Fitting a nanobody to the charged strands of a dehydratase

A protein surface built from beta strands poses an awkward chemical problem. At this site, glutamates, arginines and a lysine lie among small, water-avoiding side chains, so a binder has to cover the greasy spots while leaving the charges access to water or a partner. The target is a 3-hydroxymyristoyl/3-hydroxydecanoyl-(acyl carrier protein) dehydratase from Victivallis, and the binder is a nanobody.

Target sequence: MSEKSLLAKALEERIVRFGAAGEGKFEAELRFDPEFPGFAGHFEGNPLVPGVCLIQAAELLAERALQKPVAIRSIGQVKFFRPLQPGDSGVFTLAVEGSRLSGSVATGPGERVCKFTMELEMK

Starting nanobody: QLQLVESGGGLVQAGGSLRLSCTASGSSFLMGWFRQGPGKEREFVAYIFVGIGTTYYADSVKGRFTISRDNAKNTLYLQMNSLKSEDTAVYYCAADGPGTVRLDVWGKGTRVTVSS

Here is the predicted structure of the unmutated complex.
């Protein structure tokens, strides 16, 4: 069983809101309830959303926005500021220009989680 | 370059209502309202995520003020009800700059005066 397929389904089920903000910009809110599979096997007493889950979510959201399959060709700058914990929501703000995606995740007013850039391969 | 133009300020009696508008020349992820009262520091009022509509409010305005947006017109609104003298301030529209979710682009402001 593919772990990516299970994770992608789990992330997709957790999209609470999704919408365009214009000019290649789109936003989504994901809720990471305590039963999110990404917490499994991670850190007794202090689970968090792994950074790879946030990057995978960005890929999934890009596919939704562009309405065609994409893959990450390369990852550029990545910076993590604070974790998301069980019960948290993350607001993803993603800008796509050509094959380049830049994005960030926030969990409340002024509470940044991460920022990243990547090159996408359209299929 | 993103530009923001506020309108709708004026003089209003305590207990009254006023609606502020802010027209944006381009797209952004996040728009909001801040205010600066006489002799006070600029303070957060409300913001909205443009694409998904999620909103946040300062405690001092919850239940009285409503932020909203007409995406087709690129226009942000602040409906202010049950106005109090402490709401007297210059109100600023703000939006994020390119590639960020920081409110770092600002309008010139519109003055609201609440009289008793």
């Amino acid at each position: 069983m593919s772990e990516k397929s299970l994770l992608a389904k789990a992330l997709e089920e957790r999209i609470v809101r999704f919408g365009a903000a214009g000019e290649g910009k789109f936003e989504a809110e994901l809720r990471f309830d305590p039963e999110f599979p990404g917490f499994a096997g991670h850190f007794e007493g202090n689970p968090l959303v792994p950074g790879v889950c946030l990057i995978q979510a960005a890929e999934l959201l890009a596919e939704r926005a562009l309405q065609k399959p994409v893959a990450i060709r390369s990852i550029g700058q990545v910076k993590f500021f604070r974790p998301l914990q069980p019960g948290d929501s993350g607001v993803f703000t993603l800008a796509v220009e050509g094959s380049r995606l830049s994005g960030s995740v926030a969990t409340g007013p002024g509470e940044r989680v991460c920022k990243f850039t990547m090159e996408l391969e359209m299929k | 370059q993103l530009q923001l133009v506020e309108s709708g300020g004026g003089l209003v009696q305590a207990g009254g209502s006023l609606r502020l508008s802010c027209t944006a020349s381009g797209s952004s992820f996040l728009m909001g309202w801040f205010r600066q009262g006489p002799g006070k520091e600029r303070e957060f009022v409300a913001y909205i995520f443009v694409g998904i509509g999620t909103t946040y409010y300062a405690d001092s305005v919850k239940g009285r003020f409503t932020i909203s947006r007409d995406n087709a017109k690129n226009t942000l609104y602040l409906q202010m009800n049950s106005l109090k003298s402490e709401d007297t301030a210059v109100y600023y529209c703000a939006a994020d700059g390119p590639g960020t979710v920081r409110l770092d682009v600002w309008g010139k402001g519109t003055r609201v005066t609440v009289s008793s």

Every structure and effect here is predicted, and none is measured. Residues are numbered sequentially along each chain, without an antibody numbering scheme. Each mutant is made from, and compared with, the best design so far, called the parent.

The binder's Thr54 hydrogen-bonds to the target's Glu29. Does the T54S mutant outperform the starting design? Yes, it is predicted to bind better, and it becomes the parent. Ser54 only grazes target Arg17 and Glu29, while binder Phe49 and Tyr56 lose their contacts with target Thr93 and Pro109, respectively. These losses do not explain the gain.

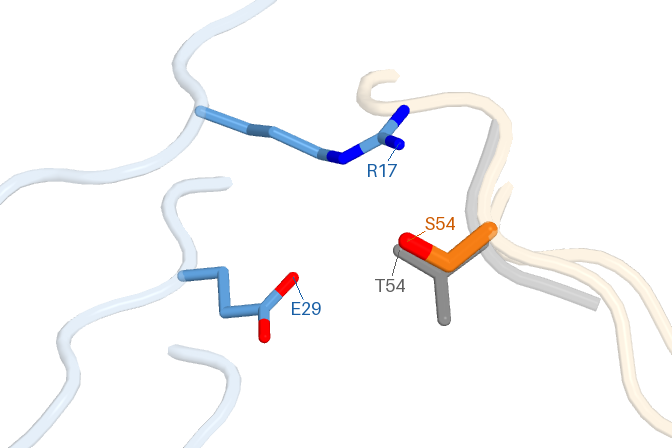
T54S beside target Arg17 and Glu29, with the old side chain gray, the new one orange and the target residues blue. Each close-up shows one of several predicted models, with close polar atoms joined by dashes; the discussion ignores those that don't recur across predictions.

The binder's Phe29 lies across target Lys25, Glu27, Thr93, Leu94 and Ala95. Does F29Y reduce binding? Yes, predicted binding falls sharply, and no reliable bound arrangement emerges. Tyrosine adds only a hydroxyl, which may lack room or a hydrogen-bond partner here.

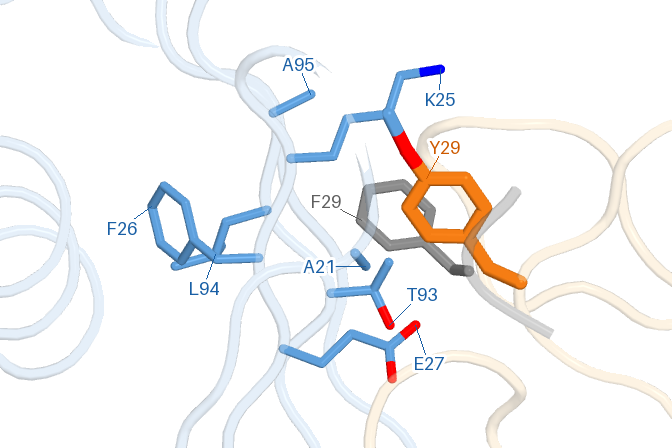
F29Y with target Lys25, Glu27, Thr93 and Ala95.

In the parent, binder Val101 rests on target Ala106 and shares a backbone hydrogen bond with target Gly110. Would you keep V101F or drop it? Drop it, as modelled binding suffers badly. The mutant cannot be placed with confidence, perhaps because the bulky ring pushes the two backbones apart.

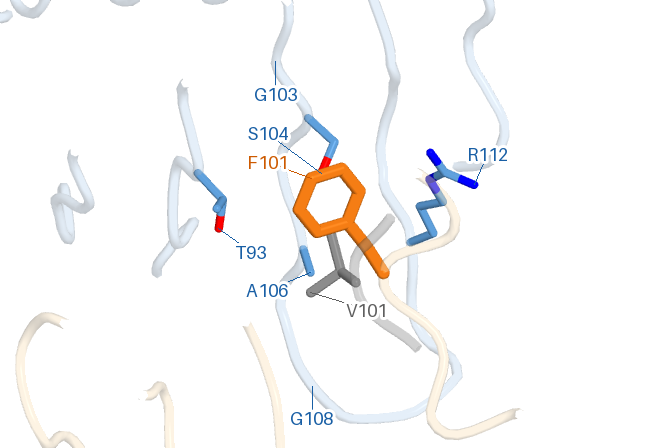
V101F with target Thr93, Ala106 and Arg112.

The binder's Gly51 makes a backbone hydrogen bond with target Glu27. Does G51P outperform the parent? No, it is predicted to do far worse, with no settled binding position. Proline lacks a backbone amide hydrogen and restricts the loop's shape, and either could disrupt that bond.

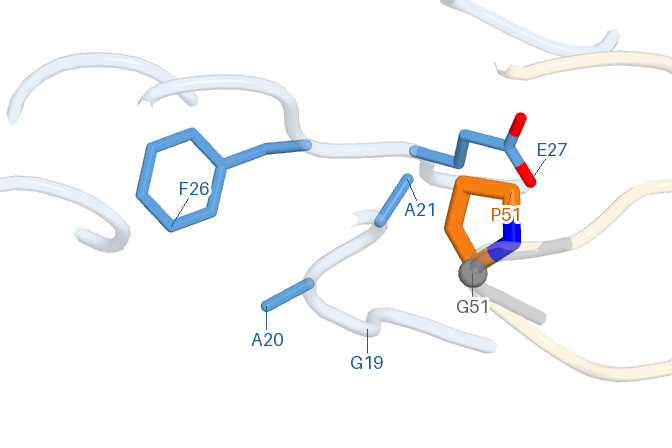
G51P laid onto the parent's pose, near target Ala20, Ala21 and Glu27.

Does F29I, replacing the binder ring that covers target Lys25, Glu27 and Thr93, reduce binding? Yes, computed binding drops steeply, and the complex becomes uncertain. Isoleucine is still hydrophobic, which suggests that greasiness alone cannot stand in for a flat ring.

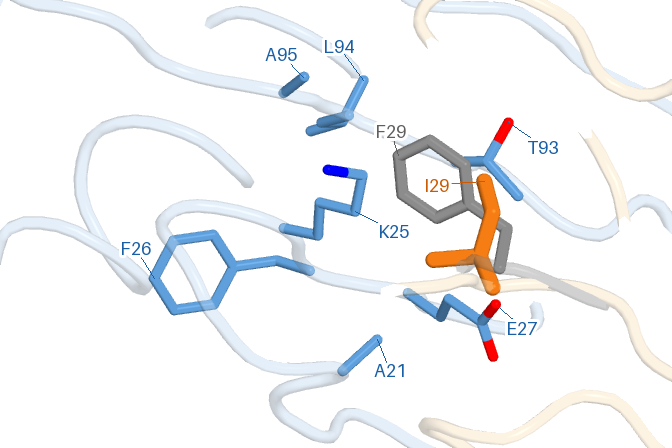
F29I laid onto the parent's pose, near target Lys25, Glu27 and Thr93.

The binder's Ser27 sits against target Gly22 and hydrogen-bonds to target Glu23 and Lys25. Is S27K one to keep or drop? Drop it, since expected binding is much weaker. No dependable pose emerges. Lysine might seem a match for Glu23, but it probably overshoots serine's short hydrogen bonds and brings positive charge near Lys25.

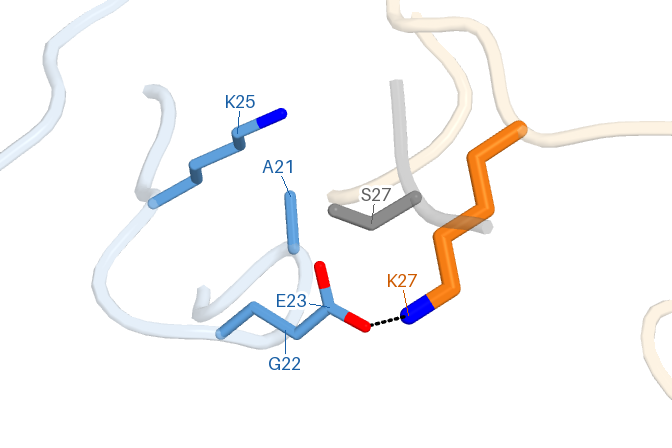
S27K with target Gly22, Glu23 and Lys25.

The binder's Leu30 leans on Pro109 in a target loop. Does L30F bind better than the parent? No, the prediction is far worse and leaves the nanobody's placement unclear. Aromatic rings often stack well on proline, but this one may not fit the space that leucine occupies.

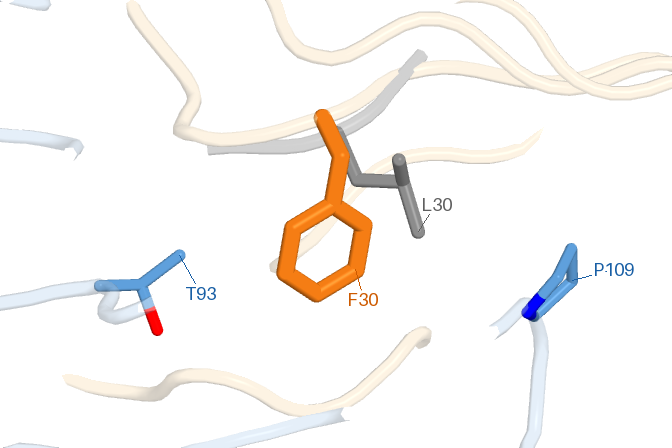
L30F with target Thr93 and Pro109.

G51A adds a methyl group to the binder glycine whose backbone bonds to target Glu27. Does it reduce binding? Yes, by a large predicted margin. Ala51 keeps the bond and presses against target Gly19, Ala20, Ala21 and Glu27. Binder Ser54 gains a hydrogen bond to target Arg17 and binder Tyr56 regains target Pro109, but binder Val50 loses target Ala21. Added contacts need not mean a better fit: taken with the proline result, this suggests that the loop needs glycine's small size or backbone freedom.

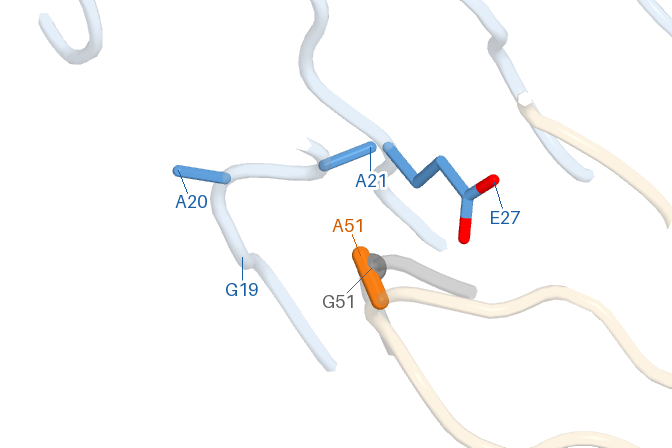
G51A with target Gly19, Ala20, Ala21 and Glu27.

F29T puts a small polar side chain where the binder's ring spans the target strands carrying Glu27 and Thr93. Would you keep it? No, modelled binding suffers heavily, and no convincing complex forms. Threonine is probably too short to cover both strands.

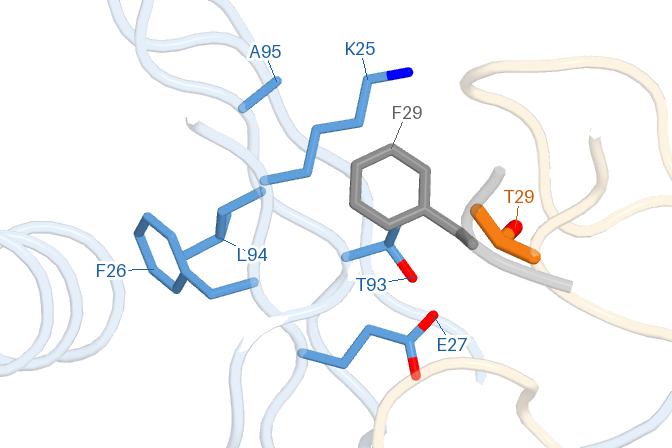
F29T with target Lys25, Glu27, Thr93 and Leu94.

The binder's Phe49 lies against target Glu27 and Val91. Does F49R outperform the parent? No, it is predicted to fall far short, with no trustworthy pose. Arginine could in principle pair with the glutamate, but it is likely a poor cover for the nonpolar valine.

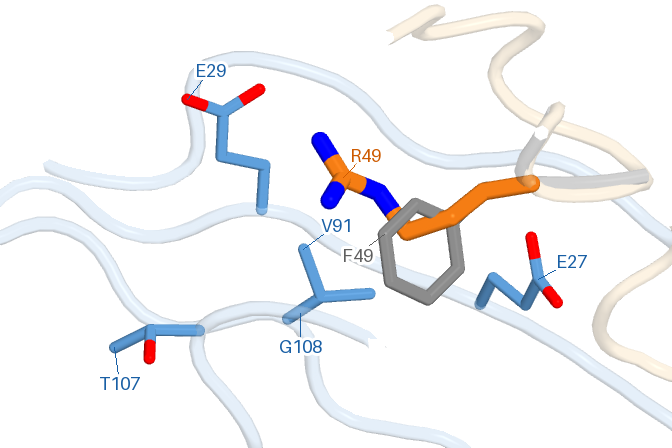
F49R laid onto the parent's pose, near target Glu27, Glu29 and Val91.

Does F29P, which removes the binder's aromatic contact with target Thr93, Leu94 and their neighbors, weaken binding? Yes, the computed loss is large, and the bound geometry is unresolved. Proline probably gives up the ring's reach while also constraining the binder's loop.

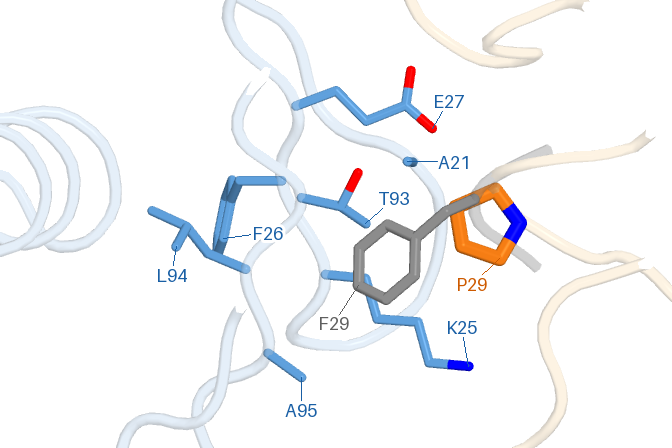
F29P with target Glu27, Thr93, Leu94 and Ala95.

The binder's Leu103 also touches target Pro109. Should L103V stay or go? It goes, because predicted binding is worse, though less dramatically than in the earlier losses. Val103 makes no lasting contact with the target, although binder Tyr56 returns to Pro109. The shorter side chain seems unable to reach the proline.

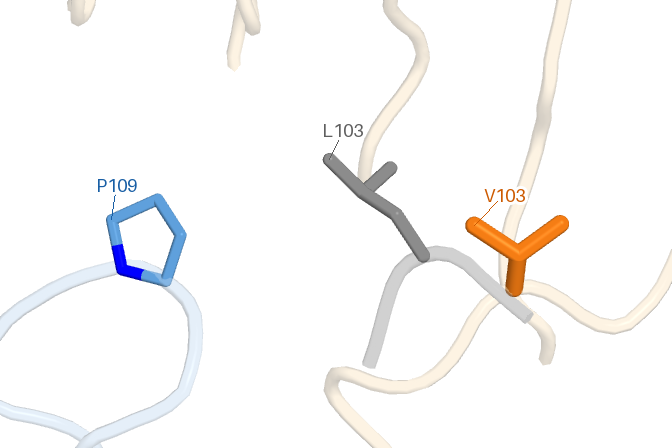
L103V with target Pro109.

The binder's Arg102 sits close to another positive charge, target Arg112. Does R102F beat the parent? No, it is expected to bind much more weakly. Phe102 only brushes target Gly110 and Arg112, while binder Phe49 and Tyr56 regain target Thr93 and Pro109, respectively. Removing a repulsion looks helpful on paper, and the contacts do not explain the loss.

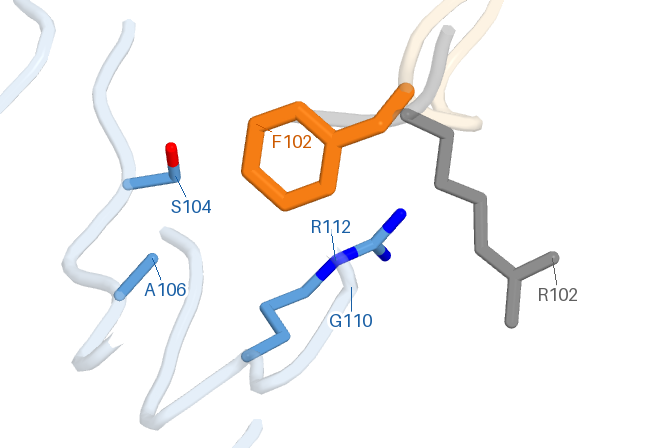
R102F with target Gly110 and Arg112.

The binder's Ser28 makes only glancing contact with target Ala21 and Lys25. Does S28T reduce binding? Yes, severely in the prediction, which yields no firm placement. Such light contact offers little explanation, though branched threonine might disturb the loop between binder Ser27 and Phe29.

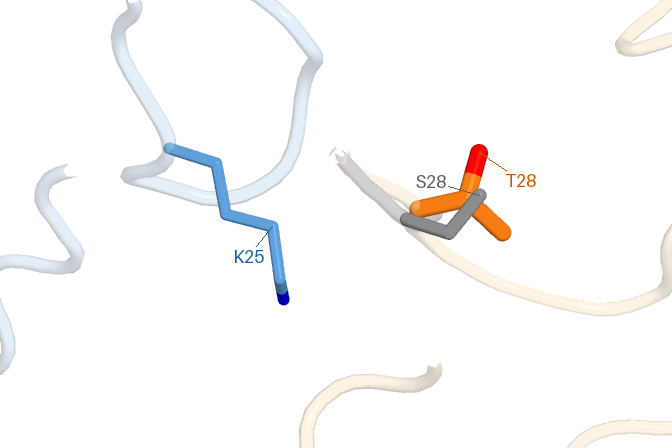
S28T laid onto the parent's pose, near target Lys25.

F29W enlarges the binder ring lying on target Lys25, Glu27 and Thr93 through Ala95. Keep it or drop it? Drop it, as computed binding is far poorer and the pose is in doubt. Since tyrosine also loses, this patch appears to select phenylalanine's particular size and wholly nonpolar ring.

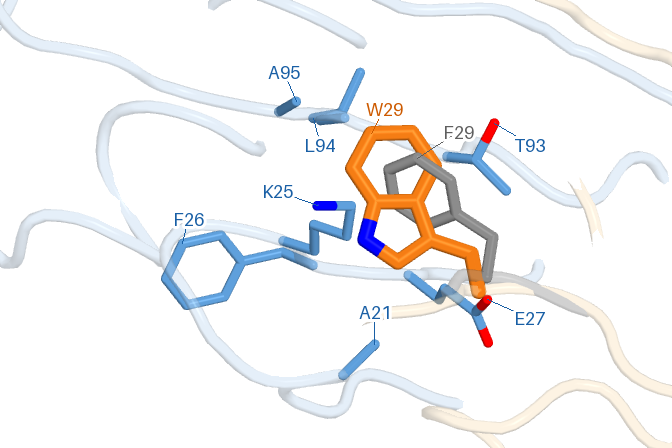
F29W with target Lys25, Glu27, Thr93 and Ala95.

The binder's Ser54, inherited from the first change, skims target Arg17 and Glu29. Does S54G outperform the parent? No, predicted binding is much worse, with no well-defined complex. Smaller is not always better here, and glycine may make the loop too flexible.

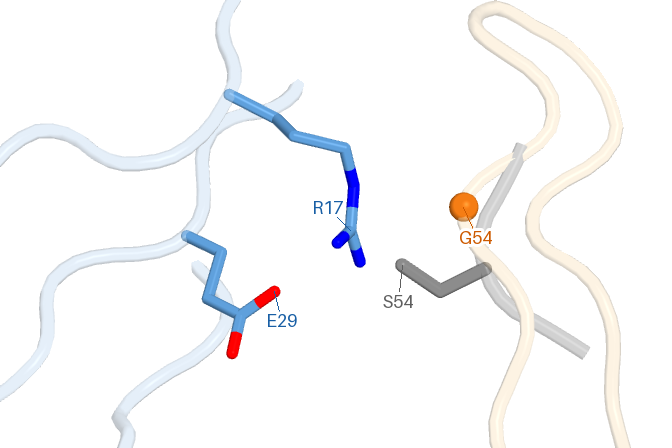
S54G with target Arg17 and Glu29.

Does F49T, shrinking the binder side chain that meets target Glu27 and Val91, reduce binding? Yes, modelled binding falls a long way, and the nanobody has no clear seat. As with arginine, the likely cost is the loss of a broad aromatic face.

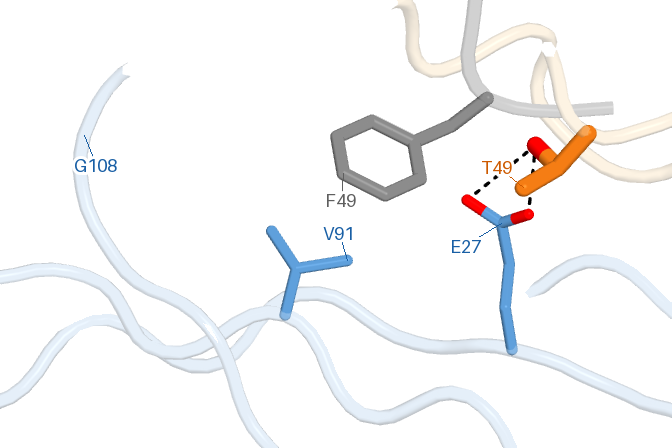
F49T with target Glu27, Val91 and Gly108.

F49W puts a larger ring system at the same binder position, over target Glu27 and Val91. Would you keep it or drop it? Keep it: predicted binding improves greatly, and this mutant becomes the parent. Trp49 retains those contacts and also reaches target Gly108, while binder Arg102 no longer sits close to target Arg112. The wider ring probably covers the strands more fully, and eased repulsion may contribute.

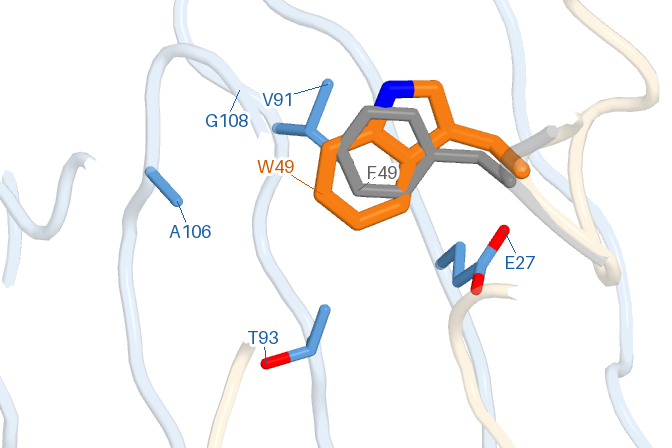
F49W with target Glu27, Val91 and Gly108.

S28E places a negative charge where the binder's serine lightly touches target Ala21 and Lys25. Does this mutant outperform the new parent? No, it is predicted to be far weaker and cannot be reliably positioned. A salt bridge to Lys25 is conceivable, but both glutamate and threonine suggest that this spot has little tolerance for extra bulk.

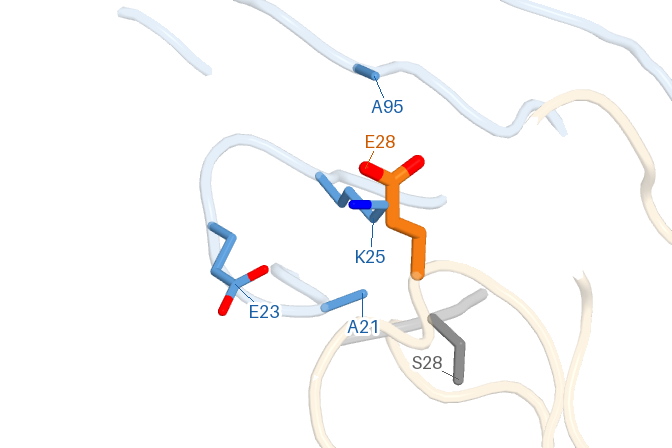
S28E laid onto the parent's pose, near target Ala21, Glu23 and Lys25.

The best design overall carries T54S and F49W. It is predicted to bind far better than the starting nanobody, and its interface is modelled with confidence.

Final nanobody: QLQLVESGGGLVQAGGSLRLSCTASGSSFLMGWFRQGPGKEREFVAYIWVGIGSTYYADSVKGRFTISRDNAKNTLYLQMNSLKSEDTAVYYCAADGPGTVRLDVWGKGTRVTVSS

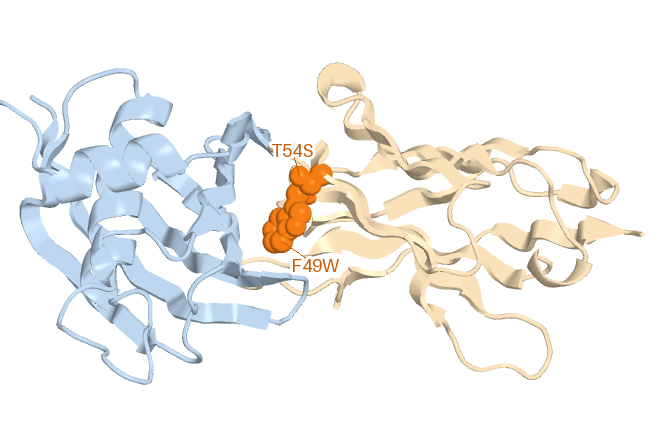
The final complex, with the target pale blue, the binder pale orange and the side chains changed by T54S and F49W as orange spheres.

The predictions favor a binder that lays well-matched aromatic rings on this target's strands. Binder position 29 prefers phenylalanine over every alternative tried, covering target Lys25, Glu27, Thr93 and Leu94. Position 49 does best with tryptophan, spanning target Glu27, Val91 and Gly108. The same enlargement thus helps at one position and hurts at the other.

Target Glu27 also anchors backbone hydrogen bonds from binder Val50, Gly51 and Ile52, and the predictions favor keeping that glycine. They favor serine at binder position 27, for hydrogen bonds to target Gly22, Glu23 and Lys25, and at the lightly engaged positions 28 and 54. Along the target's Pro109 and Gly110 loop, they favor leucines at binder positions 30 and 103, with Val101 and Arg102 retained.

The changes to avoid, by these predictions, are extra bulk at binder positions 28 and 51, phenylalanine at 30, 101 or 102, and trimming 54 to glycine or 103 to valine. Although the site is rich in charge, each new opposite charge placed beside it, at binder position 27, 28 or 49, sharply lowers predicted binding.